Shaping a minibinder against a response regulator receiver protein

A tyrosine, with its broad ring and hydrogen-bonding tip, is the landmark of the site we are looking at. Nearby lie leucines, a methionine and loops bearing aspartates. The target is a response regulator receiver protein from Sphaerotilaceae, and our binder is a helical miniprotein of 93 residues. Every structure and outcome here is computed, with predictions standing in for laboratory measurements.

The target sequence: MSRPHFAPDPLDPLLTTREAAMRLGVSLRTVQLWVEAGTLPAGRTPGGHRRIRLSAVEALAQRSGLRAAAQSSQSLQPVITPLDVLLVAASVDQLQVWQEALMPLNGVIAVRGANNGYTGLLQLGRKTPDLLITDLAMPDIDGYAMLLTLAGLHDYSALRVLAITAHTPQQIAERGGLPERVRVLHQPVPAIAVRTWVEGELARLGRTPHPALLG

The starting binder: SADEEIDSIMKEYNKVYKQFKEAVKKAPDDEKKKGKKTLVEFNADELQKEADKFIERKRRGEATDYQIHMFIQSLLVKLLLLAGKLIALLAIL

Folding the sequences together gives this model.
Amino acid sequence: MSRPHFAPDPLDPLLTTREAAMRLGVSLRTVQLWVEAGTLPAGRTPGGHRRIRLSAVEALAQRSGLRAAAQSSQSLQPVITPLDVLLVAASVDQLQVWQEALMPLNGVIAVRGANNGYTGLLQLGRKTPDLLITDLAMPDIDGYAMLLTLAGLHDYSALRVLAITAHTPQQIAERGGLPERVRVLHQPVPAIAVRTWVEGELARLGRTPHPALLG
Amino acid sequence: SADEEIDSIMKEYNKVYKQFKEAVKKAPDDEKKKGKKTLVEFNADELQKEADKFIERKRRGEATDYQIHMFIQSLLVKLLLLAGKLIALLAIL
Repeated sequence: MSRPHFAPDPLDPLLTTREAAMRLGVSLRTVQLWVEAGTLPAGRTPGGHRRIRLSAVEALAQRSGLRAAAQSSQSLQPVITPLDVLLVAASVDQLQVWQEALMPLNGVIAVRGANNGYTGLLQLGRKTPDLLITDLAMPDIDGYAMLLTLAGLHDYSALRVLAITAHTPQQIAERGGLPERVRVLHQPVPAIAVRTWVEGELARLGRTPHPALLG
Repeated sequence: SADEEIDSIMKEYNKVYKQFKEAVKKAPDDEKKKGKKTLVEFNADELQKEADKFIERKRRGEATDYQIHMFIQSLLVKLLLLAGKLIALLAIL
């Protein structure tokens, strides 16, 4: 028996894609991709907006081991603690270039590095960083797959990402694009551009890029 | 070739999966960590099931080589993140 798109069931309410994303602990884009793939059954309102049964969300959560983001906590207070920045480079040389570019921000940020995707992902799993700077063209892990996957995981929902790539915007589009939260810089990328992005993220969080004193 | 790339990624996923399962078996079974260990084992088992299903769809021609590549890569990513979480849990010991 099919359910009408607009007839709510008190025991099985209809959710928006945003509400489903919150309950599953994933990004809105990931929910949209799951609906498009048929992984998450959805209907539509007369206005064309997608609606998802709570039962479908819970069934998916059980299969995938995902749980609601309702327990997410956030600290928005301006605290003088180093931002945790993880660098995932394609090589030792590239990692060194990025580390040197960020050296003037030492103390305001704390930098961790990996020169391949494997090590980077192990570090990501050990502790979620505040910022991720990564190459898309790593020798061992597909950067597109990595970033799309991270965008769909609750533990990384607040992660801010800078992707550095030799790919053109057209080539990225042909690969299906990147999650909307990912900022892209196209090689060649001067060291100042990497630092400027980090300074922008510090400003967004209400932190001084070069504090004269630590509190 | 595409088939060689898929085989290489799948071989790497299987290697990581085997190492992960061995590490989980060695993890202590105290009361606070037992639920986390069980959830980690469940998540790894579900990843393997999804990998098997997608490879079978590839064999039946139901997915492009690119789709298979991206899916298996995503499973490898998730498994490595789980491995990182396990390493963090073991460091408390």

The binder lays its fourth helix across the site. Its Leu76, Val77, Leu80 and Leu81 meet a largely nonpolar patch that includes the target's Tyr118, Leu121, Ile141 and Met146. On one side, binder His69 and Gln73 hydrogen-bond to target Asp142; on the other, binder Lys85 forms a salt bridge with target Asp155. All mutations are in the binder, and each design is compared with the baseline, the best design so far.

Design 1. Should the binder carry Glu12→Pro + Glu31→Ala, its predicted affinity will rise. In the first helix, proline gives up the glutamate's hydrogen bond to target Tyr118 and only grazes the ring. Position 31, in the second helix, has no lasting contact either way. Meanwhile binder Ser74 gains a hydrogen bond to target Thr149, and binder Leu80 reaches target Leu122. The benefit may be indirect, and we cannot assign it to either mutation. This becomes the baseline.

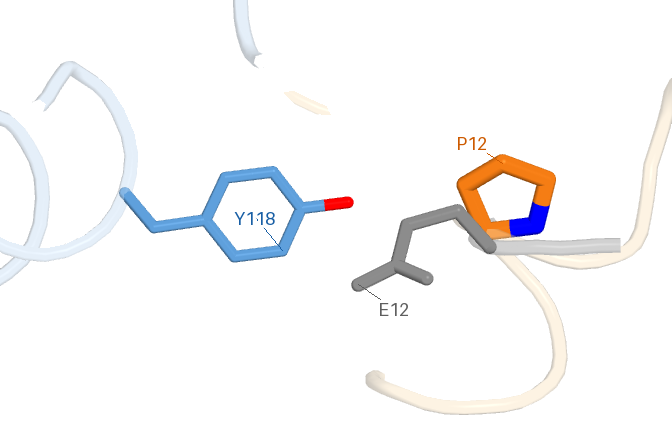
Glu12→Pro beside target Tyr118, with the old side chain gray, the new one orange and target residues blue, as in all close-ups. In every panel, a dashed line is a polar contact in that particular model; the text follows the consensus of the predictions, so the two can differ.

Design 2. Ser74→Ala + Gly84→Asp yields a binder predicted to grip the target far less firmly. Alanine still touches target Thr149 but cannot keep the hydrogen bond. Gly84 sat lightly against target Leu122, Gly125 and Arg126; aspartate presses on Leu122, and binder Ile87 loses Arg126. A charge against a leucine is a plausible cost, though two things change at once. We keep the baseline.

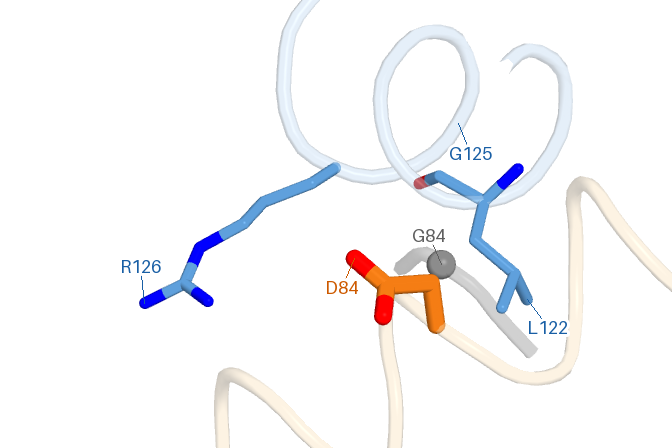
Gly84→Asp with target Leu122, Gly125 and Arg126.

Design 3. With His69→Phe + Ser74→Glu, the binder appears in the prediction to bind about as tightly. Both positions trade a hydrogen bond for simple contact, Phe69 with target Asp142 and Glu74 with target Thr149. Neither bond seems essential, which turns suspicion for the previous result toward Asp84. The baseline stands.

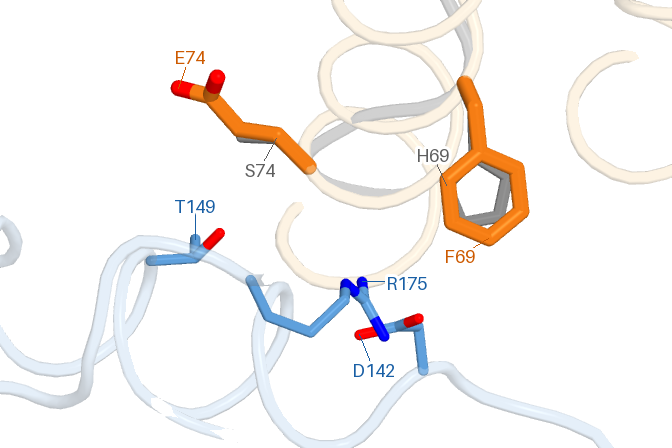
His69→Phe + Ser74→Glu with target Asp142, Thr149 and Arg175.

Design 4. Met70→Glu + Ile87→Ala leaves the computed hold about as it was. Methionine rested on target Ala145, whereas glutamate puts a negative charge near target Asp142. Alanine at 87 gives up most of isoleucine's contact with target Leu122 and Arg126, while binder Lys85 gains a backbone hydrogen bond with target Gly125. That bond may offset the losses, or these flanking positions may contribute little. Neither mutation is kept.

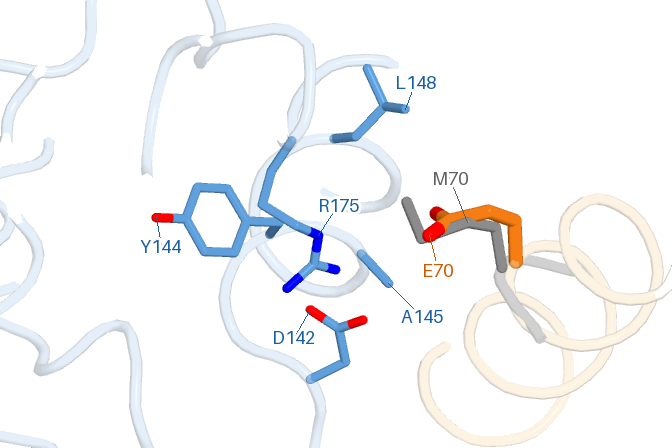
Met70→Glu with target Asp142, Tyr144, Ala145, Leu148 and Arg175.

Design 5. Should the binder carry Gly84→Leu + Lys85→His, its expected affinity will fall sharply. Leucine lies against target Leu122, Gly125 and Arg126, but the shorter, mostly neutral histidine loses lysine's salt bridge to target Asp155. The binder shifts, pulling its Leu80 off Leu122 and its Ile87 and Ala88 off Arg126. Bulk at 84 may wedge the helix away, the missing charge may release it, or both. We stay with the baseline.

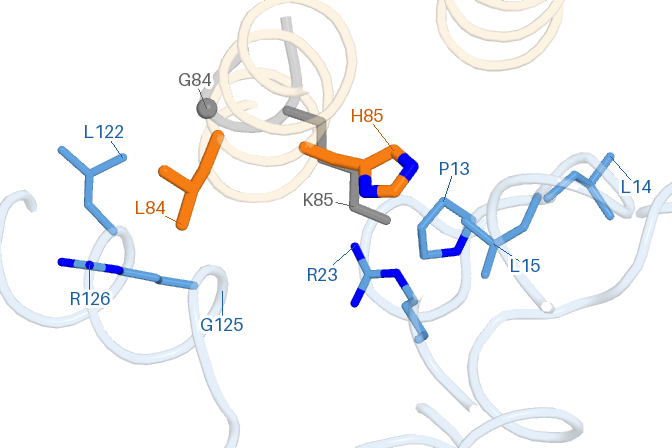
Gly84→Leu + Lys85→His, with the old binder laid onto the new pose, and target Pro13, Leu14, Leu15, Arg23, Leu122, Gly125 and Arg126.

Design 6. Leu80→Ile + Leu81→Met yields a binder modelled to grip just about as firmly. Isoleucine keeps leucine's partners, target Tyr118, Leu121 and Leu122. Methionine keeps target Leu121, Leu124, Leu150 and Tyr156 and adds Gly125 and Leu153, although binder Leu76 slips off Tyr118. This nonpolar center seems to accept side chains of similar size and character. The baseline is unchanged.

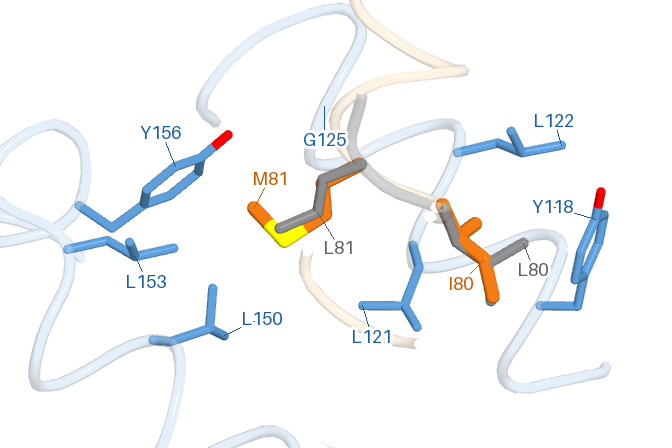
Leu80→Ile + Leu81→Met, with the old binder laid onto the new pose, and target Tyr118, Leu121, Leu122, Gly125, Leu150, Leu153 and Tyr156.

Design 7. With Val77→Lys + Gly84→Lys, the binder appears to bind far less tightly, and the prediction cannot place it reliably. We therefore reason from the old contacts. Val77 nestled among target Leu121, Met146 and Thr149, an unwelcoming place for a long, charged side chain. Lysine at 84 would also crowd the helix close to target Arg126, another positive charge. Either could be responsible, and both are dropped.

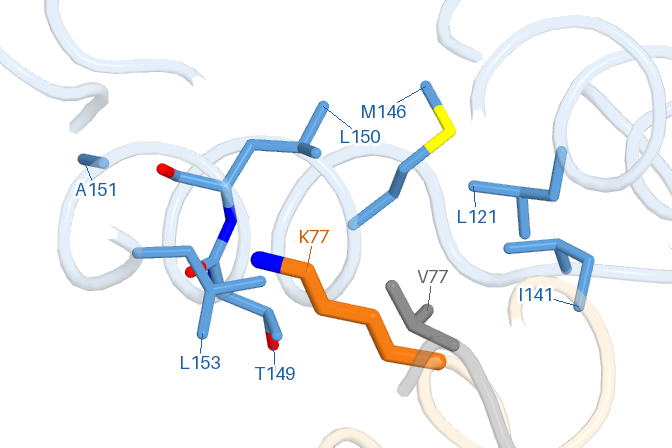
Val77→Lys, laid onto the earlier pose, with target Leu121, Ile141, Met146, Thr149, Leu150, Ala151 and Leu153.

Design 8. His69→Tyr + Ala88→Gln leaves the predicted hold essentially where it was. Tyrosine hydrogen-bonds to target Asp142, as histidine did, and also leans against it. Glutamine keeps alanine's contact with target Arg126 and adds a hydrogen bond. Such bonds at the rim compete with water, which may explain the lack of gain. The baseline stays.

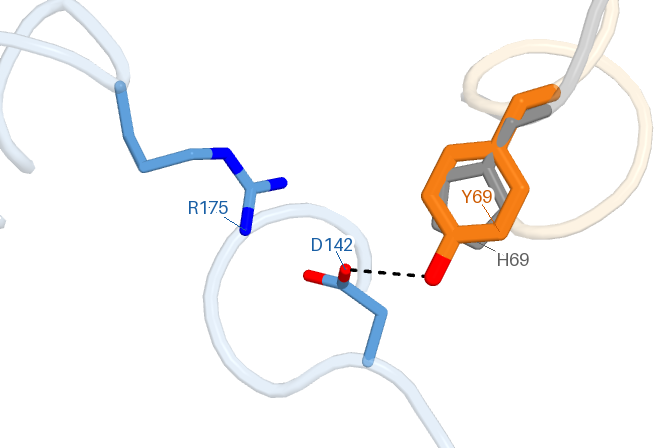
His69→Tyr with target Asp142 and Arg175.

Design 9. Should the binder carry Leu81→Gly + Lys85→Glu, its computed affinity will drop steeply. No trustworthy arrangement of the complex emerges. Glycine removes the side chain that sat among target Leu121, Leu124, Leu150 and Tyr156, and tends to weaken a helix. Glutamate puts a negative charge where lysine paired with target Asp155. Both are likely liabilities, and we keep neither.

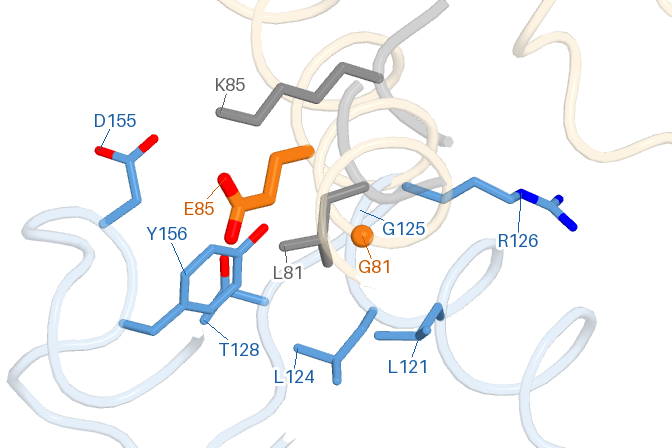
Leu81→Gly + Lys85→Glu, laid onto the earlier pose, with target Leu121, Leu124, Gly125, Arg126, Thr128, Asp155 and Tyr156.

Design 10. Ser74→Asn + Leu76→Phe yields a binder expected to grip about as firmly as the baseline. Asparagine preserves the hydrogen bond to target Thr149. Phenylalanine fails to maintain leucine's contacts with target Tyr118 and Ile141, and binder Leu80 loses target Leu122. Those contacts, though nonpolar, seem dispensable here. We carry nothing forward.

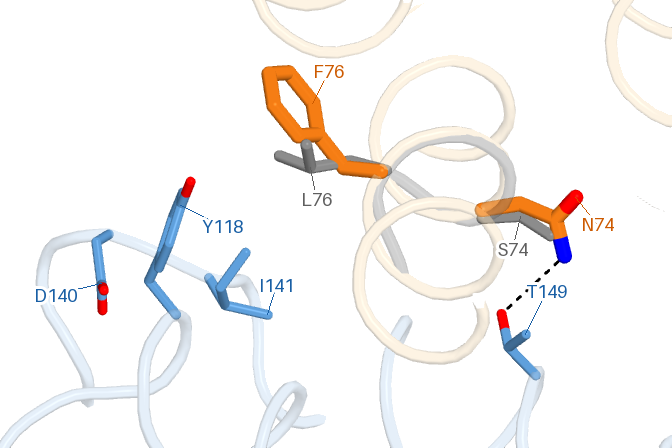
Ser74→Asn + Leu76→Phe with target Tyr118, Asp140, Ile141 and Thr149.

Design 11. With Tyr66→Met + Leu76→Pro, the modelled binder appears to bind much less tightly. Methionine loses tyrosine's faint touch on target Arg175, and proline loses target Tyr118 and Ile141. The damage spreads: binder His69 and Gln73 lose their hydrogen bonds to target Asp142, and binder Met70 leaves target Ala145. Since Phe76 shed the same contacts without penalty, the likelier cause is proline distorting the middle of the binding helix. The baseline remains.

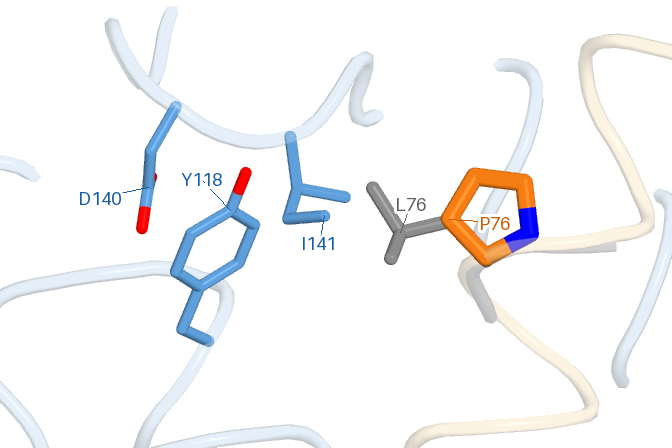
Leu76→Pro with target Tyr118, Asp140 and Ile141.

Design 12. Met70→Ser + Ala88→Lys leaves the modelled hold much the same. The small serine loses methionine's contact with target Ala145. Lysine lies against target Arg126, as alanine did, despite the like charges; its flexible tip can probably turn toward water. Both positions again look permissive, and the baseline stands.

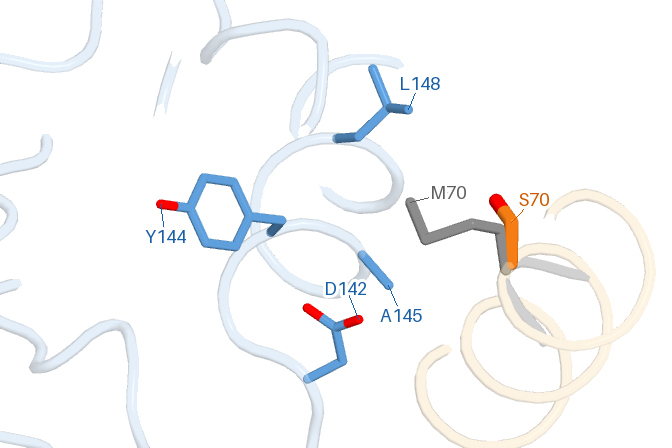
Met70→Ser with target Asp142, Tyr144, Ala145 and Leu148.

Design 13. Should the binder carry Thr38→Val + Lys78→Arg, its predicted affinity will rise substantially. The mutated residues themselves touch little. Val38, in the second helix, brushes target Asp155, where threonine had no lasting contact, and Arg78 meets target Thr149 more lightly than lysine did. But binder Glu41 now settles against target Leu153 and His154 and hydrogen-bonds to the His154 backbone. Binder Ser74 loses its bond to Thr149, and binder Leu80 leaves target Leu122. The gain may come from drawing the second helix onto this loop, though we cannot say which mutation does it. This becomes the baseline.

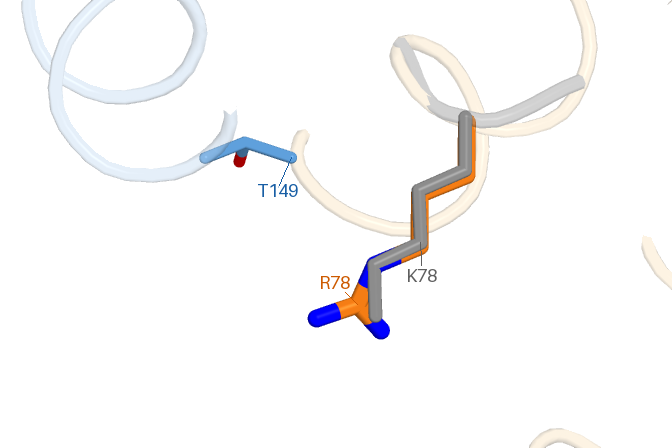
Lys78→Arg with target Thr149.

Design 14. Glu41→Met + Ala88→Glu yields a binder computed to grip about equally firmly. Methionine gives up glutamate's hydrogen bonds to the backbone of target His154 and Asp155, but lies against Leu153 and Asp155 and removes a like charge near the latter. Glu88 adds a salt bridge to target Arg126. Gains and losses may cancel, or covering the loop may matter more than bonding to it. Neither mutation is adopted.

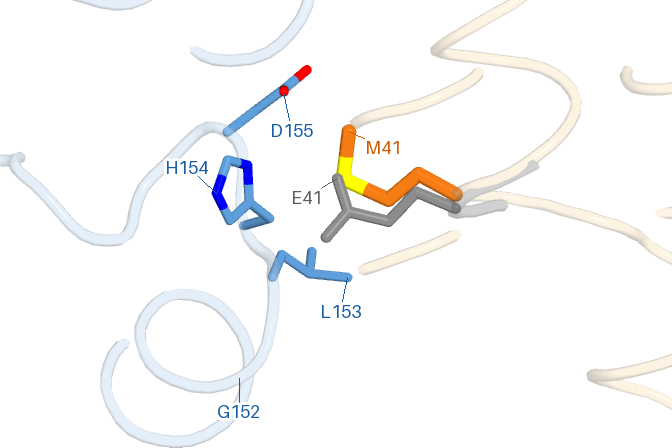
Glu41→Met with target Gly152, Leu153, His154 and Asp155.

Design 15. With Ser74→Ala + Val77→Ala, the binder appears in the model to bind just about as tightly. Position 74 only skims the target before and after. Ala77 loses valine's contact with target Met146 but retains Leu121 and Thr149. A smaller nonpolar side chain evidently fits at 77, and the tolerance of Ala74 here again points to Asp84 in design 2. We keep the baseline.

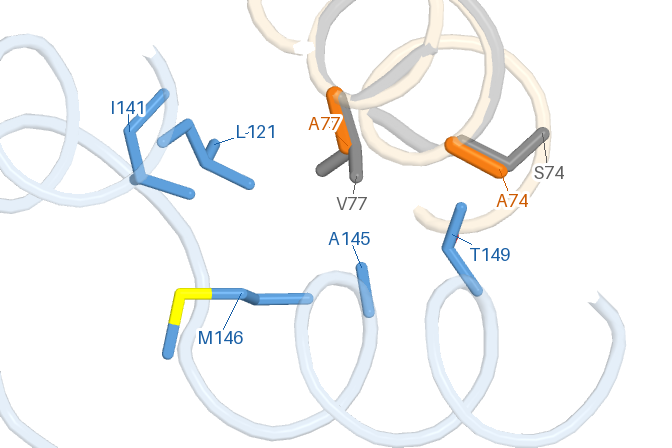
Ser74→Ala + Val77→Ala with target Leu121, Ile141, Ala145, Met146 and Thr149.

Design 16. Tyr66→Phe + Lys85→Phe leaves the predicted hold far looser. Without its hydroxyl, residue 66 loses a hydrogen bond to the backbone of target Arg175. Phe85 makes a backbone bond with target Gly125 but cannot replace lysine's salt bridge to Asp155 or its hydrogen bond to Tyr156. Binder Glu41 also leaves target Leu153 and His154, and new contacts from binder Ser74, Arg78 and Leu80 do not compensate. Lysine may help secure the whole loop, although Phe66 could share the blame. Both are dropped.

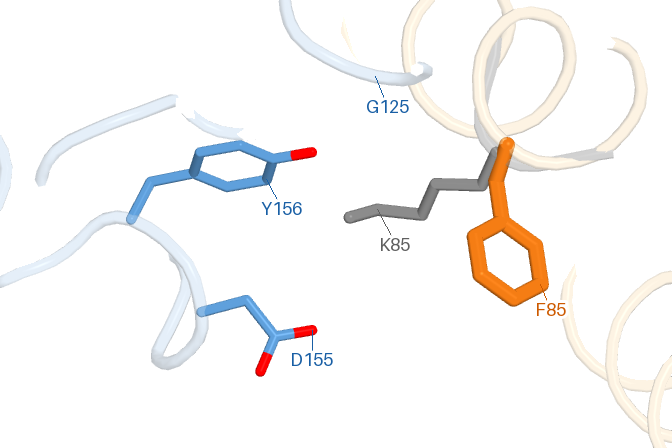
Lys85→Phe with target Gly125, Asp155 and Tyr156.

Design 17. Should the binder carry Leu81→Phe + Lys85→Ala, its expected affinity will fall a long way. The rigid ring touches target Leu124 and Gly125 but loses Leu121, Leu150 and Tyr156, suggesting a poor fit where flexible methionine was accepted. Alanine keeps only a backbone bond to Gly125, with nothing to offer Asp155, and binder Glu41 again lets go of the loop. The baseline is retained.

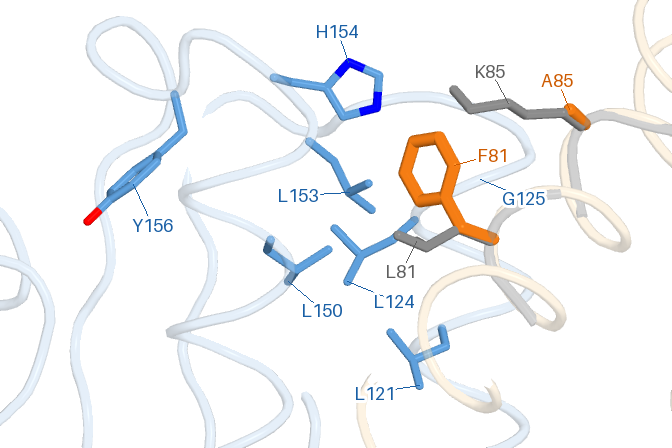
Leu81→Phe + Lys85→Ala with target Leu121, Leu124, Gly125, Leu150, Leu153, His154 and Tyr156.

Design 18. Asn14→Lys + Ala83→Lys yields a binder predicted to grip about as firmly. Position 14, in the first helix, stays clear of the target. Lys83 grazes target Leu122, as alanine did, and now Tyr118 too. Both lysines probably remain largely in water, and neither is kept.

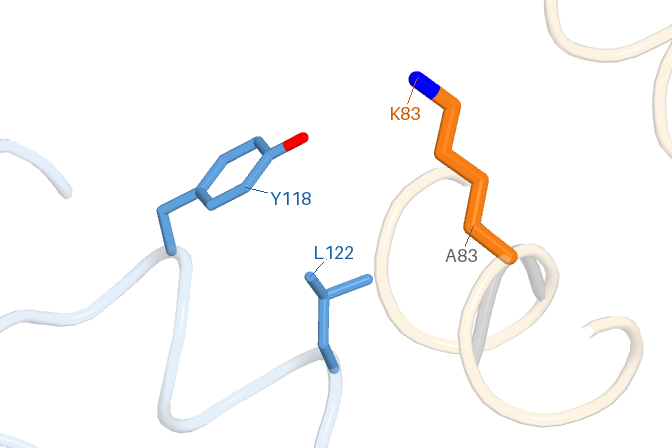
Ala83→Lys with target Tyr118 and Leu122.

The best overall is design 13, which combines Glu12→Pro + Glu31→Ala + Thr38→Val + Lys78→Arg. It is predicted to bind far more tightly than the starting binder, with a confidently modelled interface.

Its sequence: SADEEIDSIMKPYNKVYKQFKEAVKKAPDDAKKKGKKVLVEFNADELQKEADKFIERKRRGEATDYQIHMFIQSLLVRLLLLAGKLIALLAIL

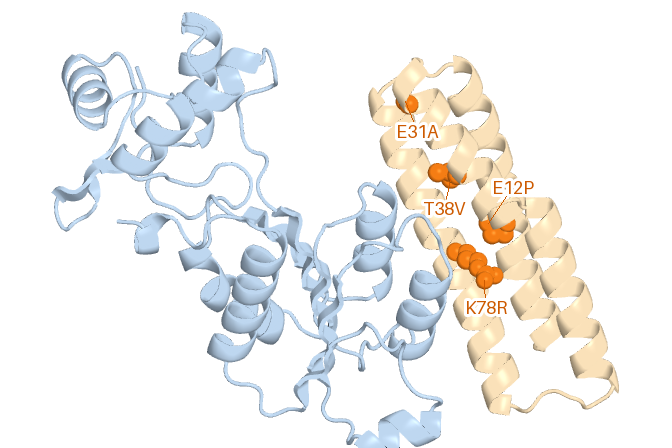
The final complex, with the target pale blue, the binder pale orange and side chains that differ from the start as orange spheres.

So what does this target want? The predictions favor an unbroken helix with nonpolar side chains facing the patch around target Leu121: valine or alanine at binder position 77, leucine or isoleucine at 80, and leucine or methionine at 81. They favor glycine at 84, close to target Gly125, and lysine at 85, reaching target Asp155 and Tyr156. Every design that replaces either fares much worse, although always alongside a second mutation. They also favor a second helix resting on the target's Leu153 to Asp155 loop, with glutamate or methionine at binder position 41.

Binder Gln73 bonds to the backbone of target Asp142 and Tyr66 to that of target Arg175, but neither contribution is isolated. Binder positions 69, 70, 74 and 88 accept varied chemistry, and extra polar bonds at the rim bring no clear predicted gain. With the same caution about paired mutations, the predictions argue against proline at 76, a charge at 77, glycine or an aromatic ring at 81, bulk at 84, and giving up the lysine at 85.